# Mutating a nanobody against a Microbacterium DUF1871 protein

The target was the DUF1871 domain-containing protein from Microbacterium.

Target sequence: MQTSSPPRSLSPAALRVRAILWEWDPIGVRDIGDGWPDDEYDDLIIPILEALASGPALDELAADLRTVIEVDYGLPSPDGCHDVAALLLRLGD

Starting nanobody, numbered sequentially along the chain: QLQLVESGGGLVQAGGSMRLSCAASRNIALHVMGWHRQAPGKQRELVAKITVKGTDYADSVKGRFTISRDNTKNTVYLQMNSLKVEDTAVYYCAAYYSSLGRYYWGQGTQVTVSS

Backbone model:
């Protein structure tokens, strides 16, 4: 008997967003050590995909990413927002 | 730039409910959005805030008001239940933009709660 629940899976675009966020790592969780969840940024995936669908300008998306880190994570302005925004915008190509 | 247009205000009896809408001219999925209000003779105060990760409310409205958004419609809502006369105010939709350190504001919508 085949048992199945539909697996919770990310679309190819969502997987690329996850990889970009993990590599960016504005909290710095990779440097903390083994065992930190690699899904730390997954709450951002859907909002980012929604923002990308609107066709934002590079500086606008970078500023939005900066705001998320400052407001939702309570951290100083992170490095790399412009570069991350550029990578994300290329996913829509 | 980002423009915010509120609607849904008006007159309501105390104990009643009302839903405000705020239509944004751009996508707001990553934005910090909020509702503020200004009663006659008082300073404008935060009522509710919604961010990517959560919501926050003024103590005076907790349990009665709910902020939400529909990112497919670029719209933020304020559901107001169990309204009191002291909820009478002009309600403003706001967006926080970190590069400016301040909110962008709509023109406001009047809410009047009659006893």
């Amino acid at each position: 008997m085949q048992t199945s629940s539909p697996p919770r899976s990310l679309s190819p675009a969502a997987l690329r967003v996850r990889a970009i966020l993990w590599e960016w790592d504005p909290i710095g969780v990779r440097d903390i050590g083994d065992g930190w969840p690699d899904d730390e940024y997954d709450d951002l995936i859907i909002p980012i995909l929604e923002a990308l669908a609107s066709g934002p300008a590079l500086d606008e998306l970078a500023a939005d990413l900066r705001t998320v880190i400052e407001v939702d994570y309570g951290l100083p302005s992170p490095d790399g927002c412009h570069d991350v925004a550029a990578l994300l915008l290329r996913l829509g190509d | 730039q980002l423009q915010l247009v509120e609607s849904g205000g008006g007159l309501v009896q105390a104990g009643g409910s009302m839903r405000l809408s705020c239509a944004a001219s751009r996508n707001i999925a990553l934005h910090v959005m909020g509702w503020h209000r200004q009663a006659p003779g008082k300073q404008r105060e935060l009522v509710a805030k919604i961010t990517v990760k959560g919501t926050d409310y003024a103590d005076s409205v907790k349990g009665r008001f709910t902020i939400s958004r529909d990112n497919t419609k670029n719209t933020v809502y304020l559901q107001m239940n169990s309204l009191k006369v002291e909820d009478t105010a002009v309600y403003y939709c706001a967006a926080y933009y970190s590069s400016l350190g301040r909110y962008y504001w709509g023109q406001g919508t009047q809410v009047t709660v009659s006893s």

All structures and effects on binding described here were predicted by computation rather than measured.

## 1. K53F

The binder's K53, in CDR2, lay against target D72 and Y73 and made a backbone hydrogen bond to D72. The K53F change seemed to hurt predicted binding. The candidate could not be placed reliably on the target, but a flexible, positive lysine probably suited this acidic neighbourhood better than a rigid, neutral ring.

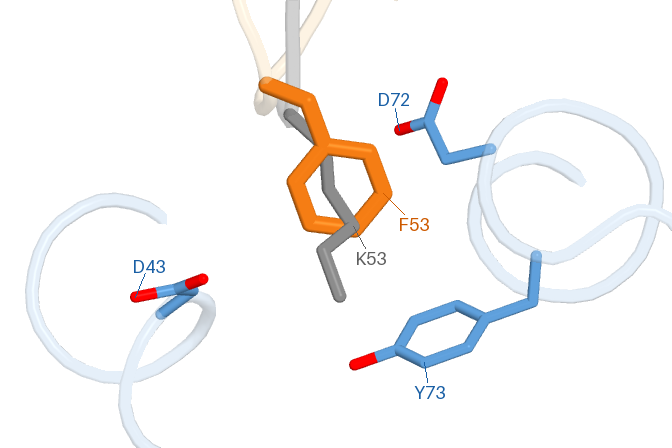
K53F, with the old side chain in gray, the new one in orange, and target D43, D72 and Y73 in blue. Dashes in these pictures mark polar contacts in a single prediction; the text goes by what most predictions agree on, which may be fewer bonds.

## 2. T51D

The binder's T51, also in CDR2, hydrogen-bonded to target D72. For T51D, the predicted change in binding was a decrease. No dependable structure emerged; a likely cause was repulsion between the new aspartate and D72.

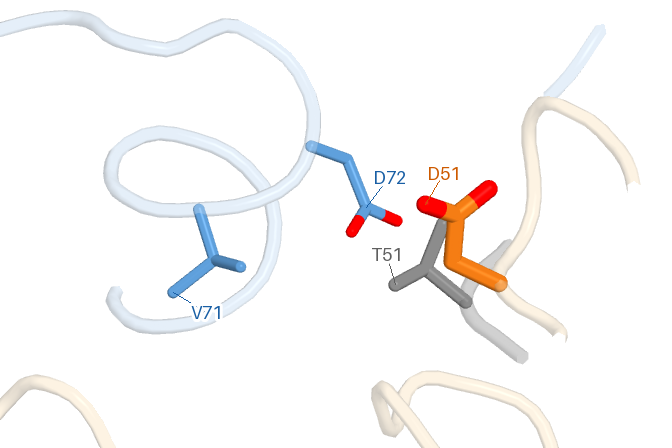
T51D beside target V71 and D72.

## 3. R26G+L30Y+T51S

In the binder's CDR1, R26 formed a salt bridge with target E60, and L30 nestled among target P47, I48, A51, D64 and V68. Binder T51 hydrogen-bonded to target D72. This candidate was predicted to bind more weakly than the best design so far. Its placement was uncertain. Lost charge pairing or crowding by tyrosine could have contributed, but no mutation could be singled out.

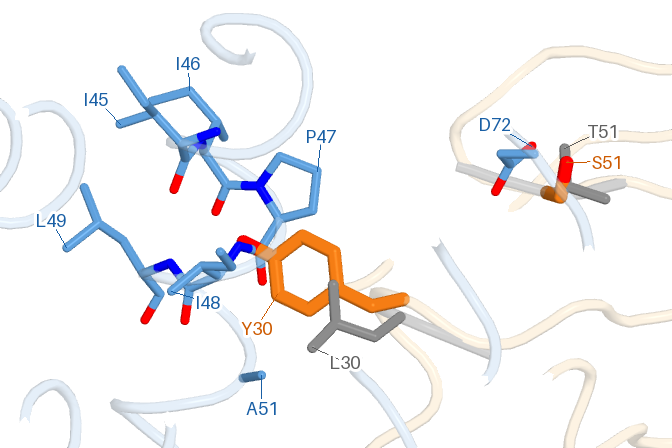
L30Y and T51S, overlaid on the earlier design's pose, near target P47, I48, A51 and D72.

## 4. N27R+L30N+S98T

Binder N27 touched target S54, L30 occupied the patch around target I48, and S98, in CDR3, touched and hydrogen-bonded to target T67. With these mutations, the binder was expected to bind far less readily. No trustworthy complex resulted. Putting polar asparagine into a largely hydrophobic patch was one plausible cost, inseparable from the other changes.

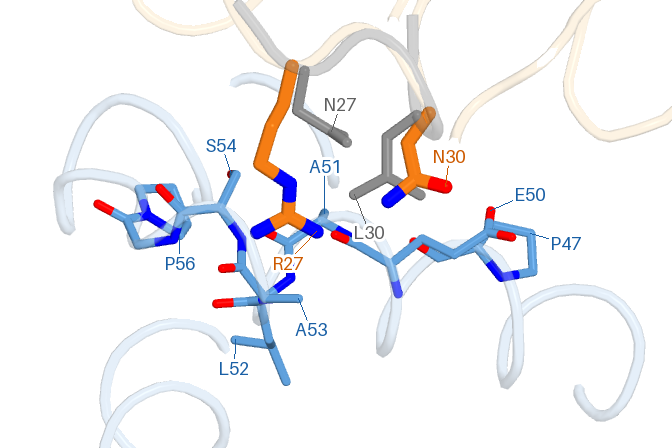
L30N and N27R, overlaid on the earlier design's pose, near target P47, E50, A51 and S54.

## 5. A29S+V32F+V52T

Binder A29 rested on target P47, and V32 on target V71. Binder V52 touched target L44 and P47, with a backbone hydrogen bond to D72. One would have expected this variant to bind more weakly than the best design so far. Its contacts were unresolved, though bulk at position 32 or polarity at 52 may have disturbed hydrophobic packing.

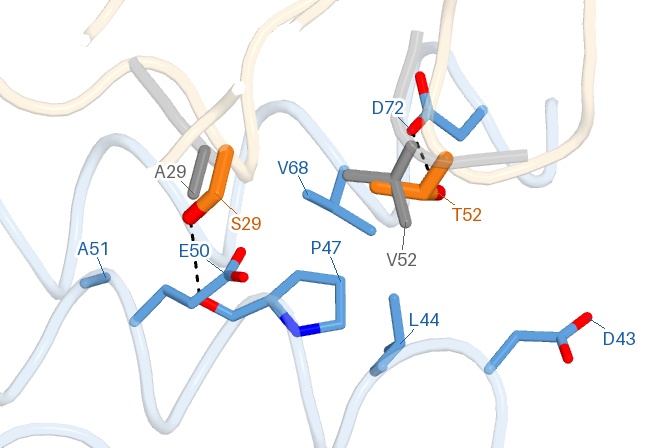
V52T and A29S with target L44, P47, E50 and D72.

## 6. V52H

Here binder V52, which met target L44, P47 and D72, was mutated alone. The V52H change seemed to do little to predicted binding, and it was not kept.

H52 retained the backbone bond, touched target D43, L44, D72 and Y73, and hydrogen-bonded to D72 and Y73. Binder R26 gained packing against target E60 and a salt bridge to D64, and binder N27 reached target A51. However, binder T51 and K53 lost their hydrogen bonds to D72, and K53 its packing there. Gains and losses apparently cancelled.

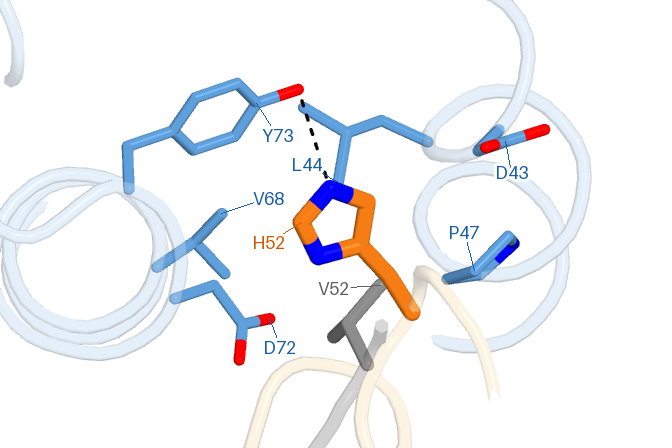
V52H among target D43, L44, P47, D72 and Y73.

## 7. L30M

Binder L30 sat between helical stretches of the target, touching P47, I48 and A51 on one side and D64 and V68 on the other. The computed effect of L30M was a decrease in binding, with no reliable placement. Since methionine is also hydrophobic, leucine's branched shape probably mattered.

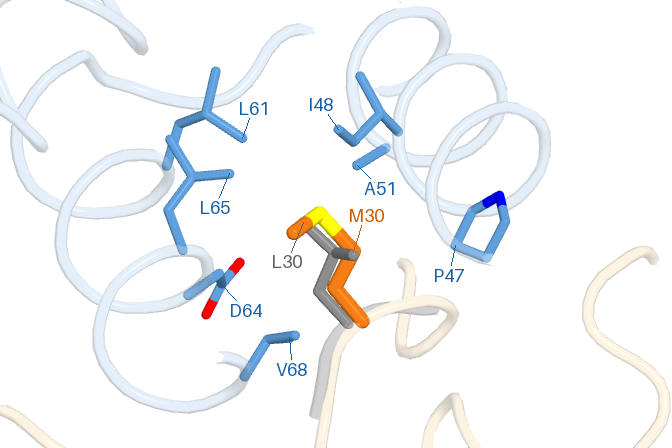
L30M amid target P47, I48, A51, D64 and V68.

## 8. A29V

Binder A29 lay against the ring of target P47. The A29V candidate was modelled as binding more weakly than the best design so far, still the starting nanobody. Its position on the target was unclear, but branched valine may have needed more room than the site offered.

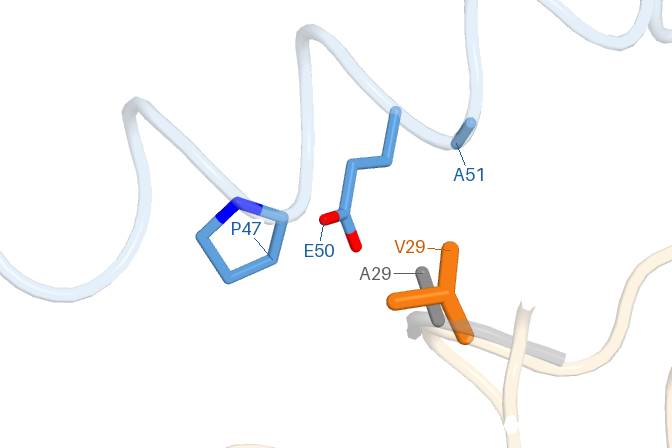
A29V beside target P47, E50 and A51.

## 9. T51I

Binder T51 offered a hydrogen bond to target D72, which an isoleucine side chain cannot make. With T51I, the binder was predicted to bind more readily, and it became the best design so far. I51 pressed against target V71 and D72, and binder V52 gained contact with D72. The added nonpolar packing apparently outweighed the lost bond, perhaps because water competes for hydrogen bonds at protein surfaces.

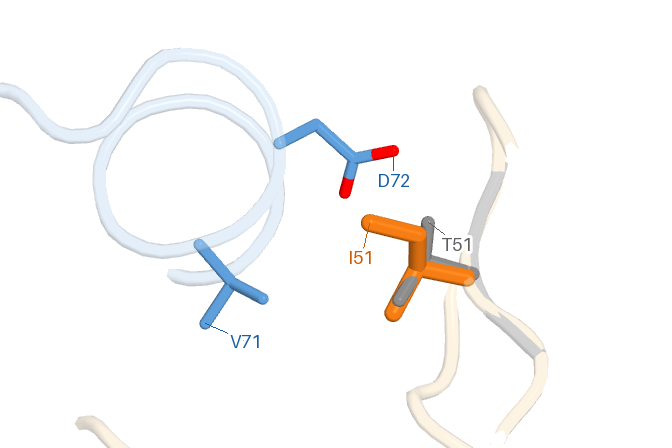
T51I beside target V71 and D72.

## 10. V52T+S98L+S99G

In the T51I design, binder V52 touched target P47 and D72, keeping its backbone bond. Binder S98 only grazed target T67, E70 and V71, while S99 leaned on target R66. One would have expected this variant to bind far more weakly than the best design so far. No convincing complex emerged. Threonine's polarity, leucine's bulk or a loop loosened by glycine could each have been responsible.

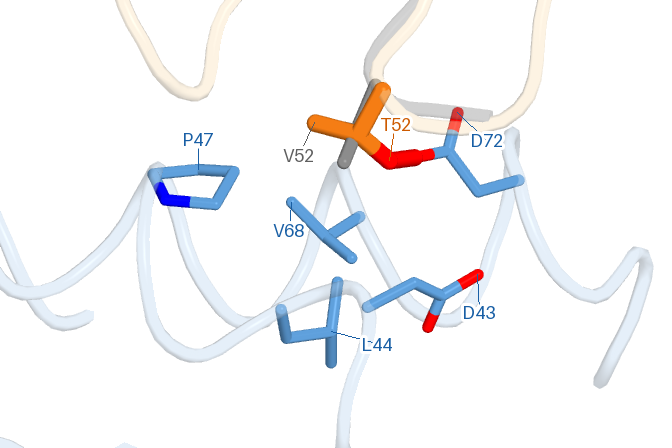
V52T near target L44, P47 and D72.

## 11. A29S

Binder A29 still rested on target P47. The A29S change seemed to leave predicted binding about the same, so alanine stayed. S29 preserved the P47 contact and added a hydrogen bond to target E50. Serine was presumably small enough to fit, with the new bond merely repaying the cost of stripping water from its hydroxyl.

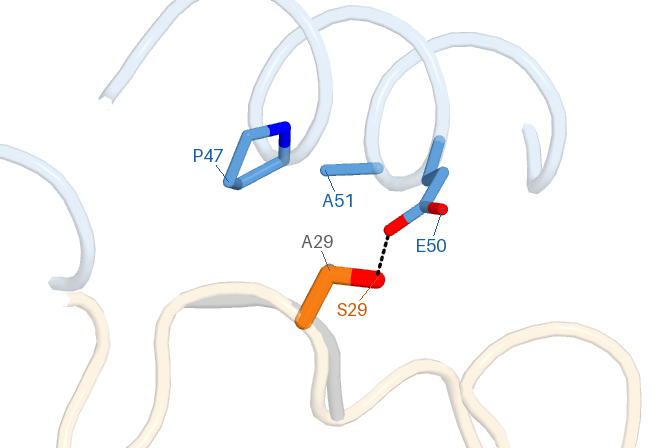
A29S beside target P47, E50 and A51.

## 12. Y97F

Binder Y97, in CDR3, only brushed target D64. For Y97F, which removed the ring's hydroxyl, the predicted change in binding was a decrease. The candidate had no dependable placement, and so slight an original contact did not explain the result.

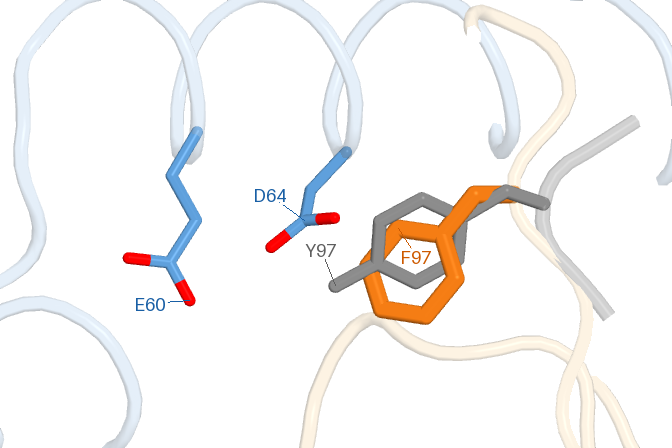
Y97F near target E60 and D64.

## 13. A29F

This mutation put an aromatic ring where binder A29 met target P47. The A29F candidate was predicted to bind far more weakly than the best design so far. Although its contacts could not be established, the series suggested a size limit: serine was tolerated, valine was costly, and phenylalanine much more so.

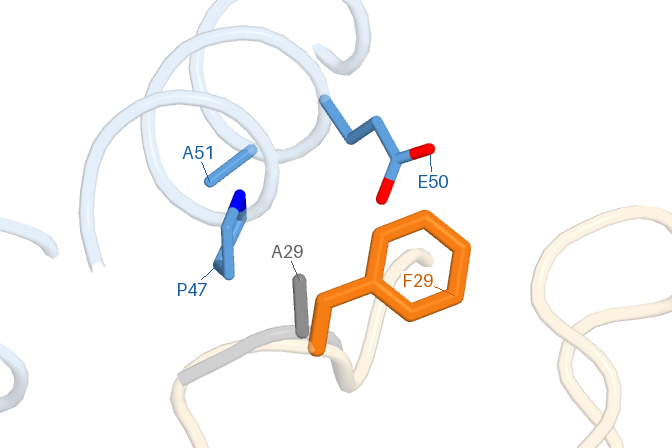
A29F beside target P47, E50 and A51.

## 14. H31L+Y97F+G101R

Binder H31, in CDR1, touched and hydrogen-bonded to target D64. In CDR3, Y97 grazed D64, and G101 had no consistent target contact. With these mutations, the binder was expected to bind far more readily, and all three joined T51I in the best design so far.

L31 only skimmed target D64, F97 skimmed D64 and T67, and R101 found no steady partner. Binder S98 gained packing and a backbone hydrogen bond with target T67, while binder V52 lost its packing against D72. CDR3 may have settled differently, and arginine may have complemented the target's negative charge. Because Y97F alone had hurt, the gain presumably required at least one of its companions, but neither was tested separately.

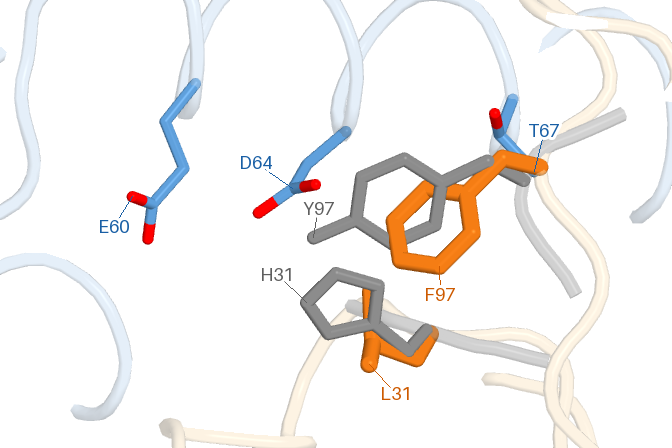
H31L and Y97F with target E60, D64 and T67.

## 15. S99H

Binder S99 now made only glancing contact with target A63, R66, T67 and E70. One would have expected the S99H variant to bind more tightly than the best design so far, which it replaced. H99 lay against A63 and R66, suggesting that its ring filled a gap that serine had left.

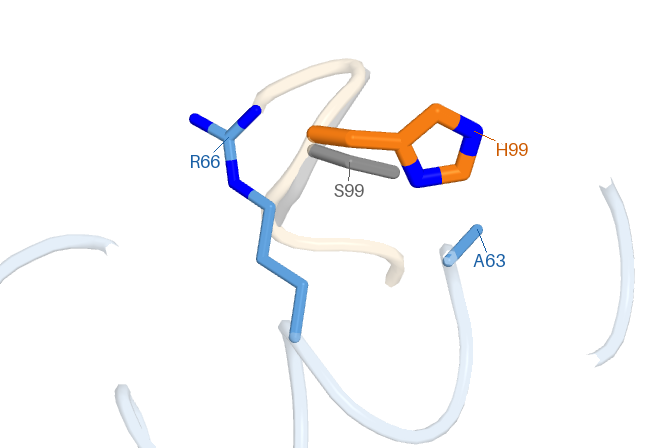
S99H beside target A63 and R66.

## 16. R26E

Binder R26 lay along target E60 and formed salt bridges with E60 and D64. The R26E change seemed to hurt predicted binding greatly. No reliable arrangement was found, most likely because reversing the charge turned attraction into repulsion.

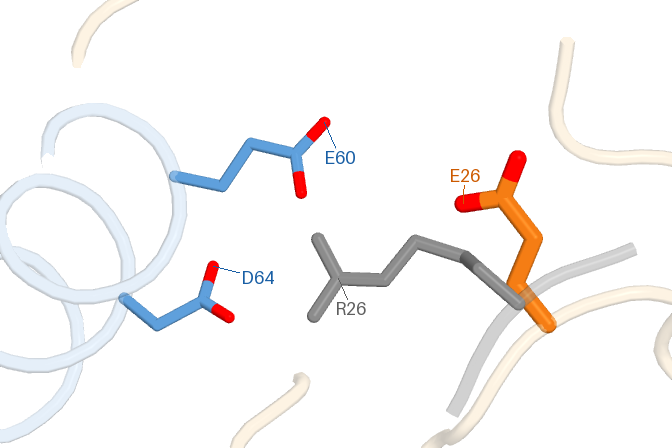
R26E near target E60 and D64.

## 17. I51N+K53M+S98L

Binder I51 touched target D72. Binder K53 formed a salt bridge with target D43, contacted D72 and Y73, and kept its backbone bond to D72. Binder S98 touched and hydrogen-bonded to target T67 and E70. The computed effect of this combination was a large decrease in binding, and it was discarded. Its contacts were uncertain, and the loss of nonpolar packing, charge or serine's hydroxyl could each have contributed.

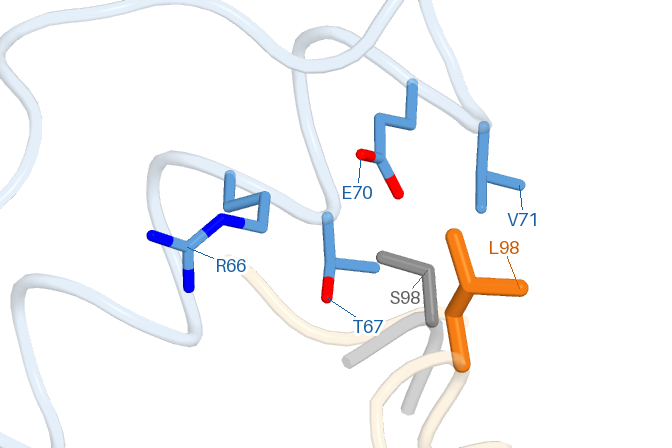
S98L among target R66, T67, E70 and V71.

## What the predictions favor

The best design overall was candidate 15, carrying H31L+T51I+Y97F+S99H+G101R. Its interface was confidently modelled, and it was predicted to bind far better than the starting nanobody.

Final sequence: QLQLVESGGGLVQAGGSMRLSCAASRNIALLVMGWHRQAPGKQRELVAKIIVKGTDYADSVKGRFTISRDNTKNTVYLQMNSLKVEDTAVYYCAAYFSHLRRYYWGQGTQVTVSS

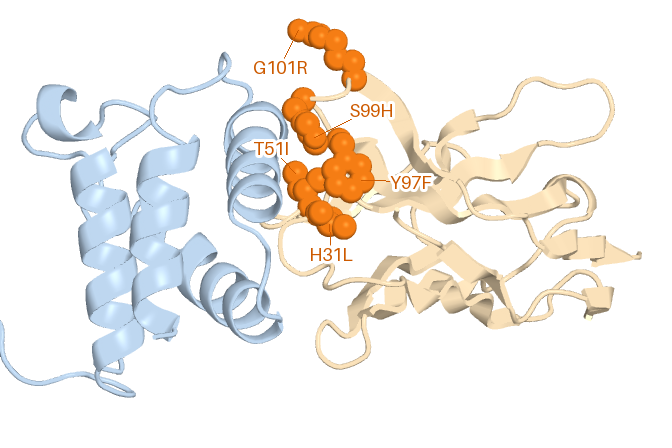
The final complex, with the target in pale blue, the binder in pale orange, and side chains that differ from the start as orange spheres.

On this acidic, helical surface, the predictions favor closely fitted hydrophobic side chains flanked by positive charges. In the binder's CDR1, that means arginine at 26 for target E60 and D64, alanine or serine at 29 against P47, and leucine at 30 in the patch around I48 and V68. In CDR2, they favor isoleucine at 51 beside target D72 and lysine at 53 near D43. Position 52 accepted valine or histidine, both keeping the backbone bond to D72.

In CDR3, they favor histidine at 99 against target A63 and R66. Serine at 98 appears worth keeping for its hydrogen bonds to target T67 and E70, although it was never mutated alone. Binder L31, F97 and R101 are supported only as a set. Binder N27, V32, N71 and Y96 also contacted the target, but their individual preferences went untested.

The predictions argue against acidic residues at binder positions 26 and 51, bulk at 29, methionine at 30, phenylalanine at 53, and Y97F on its own.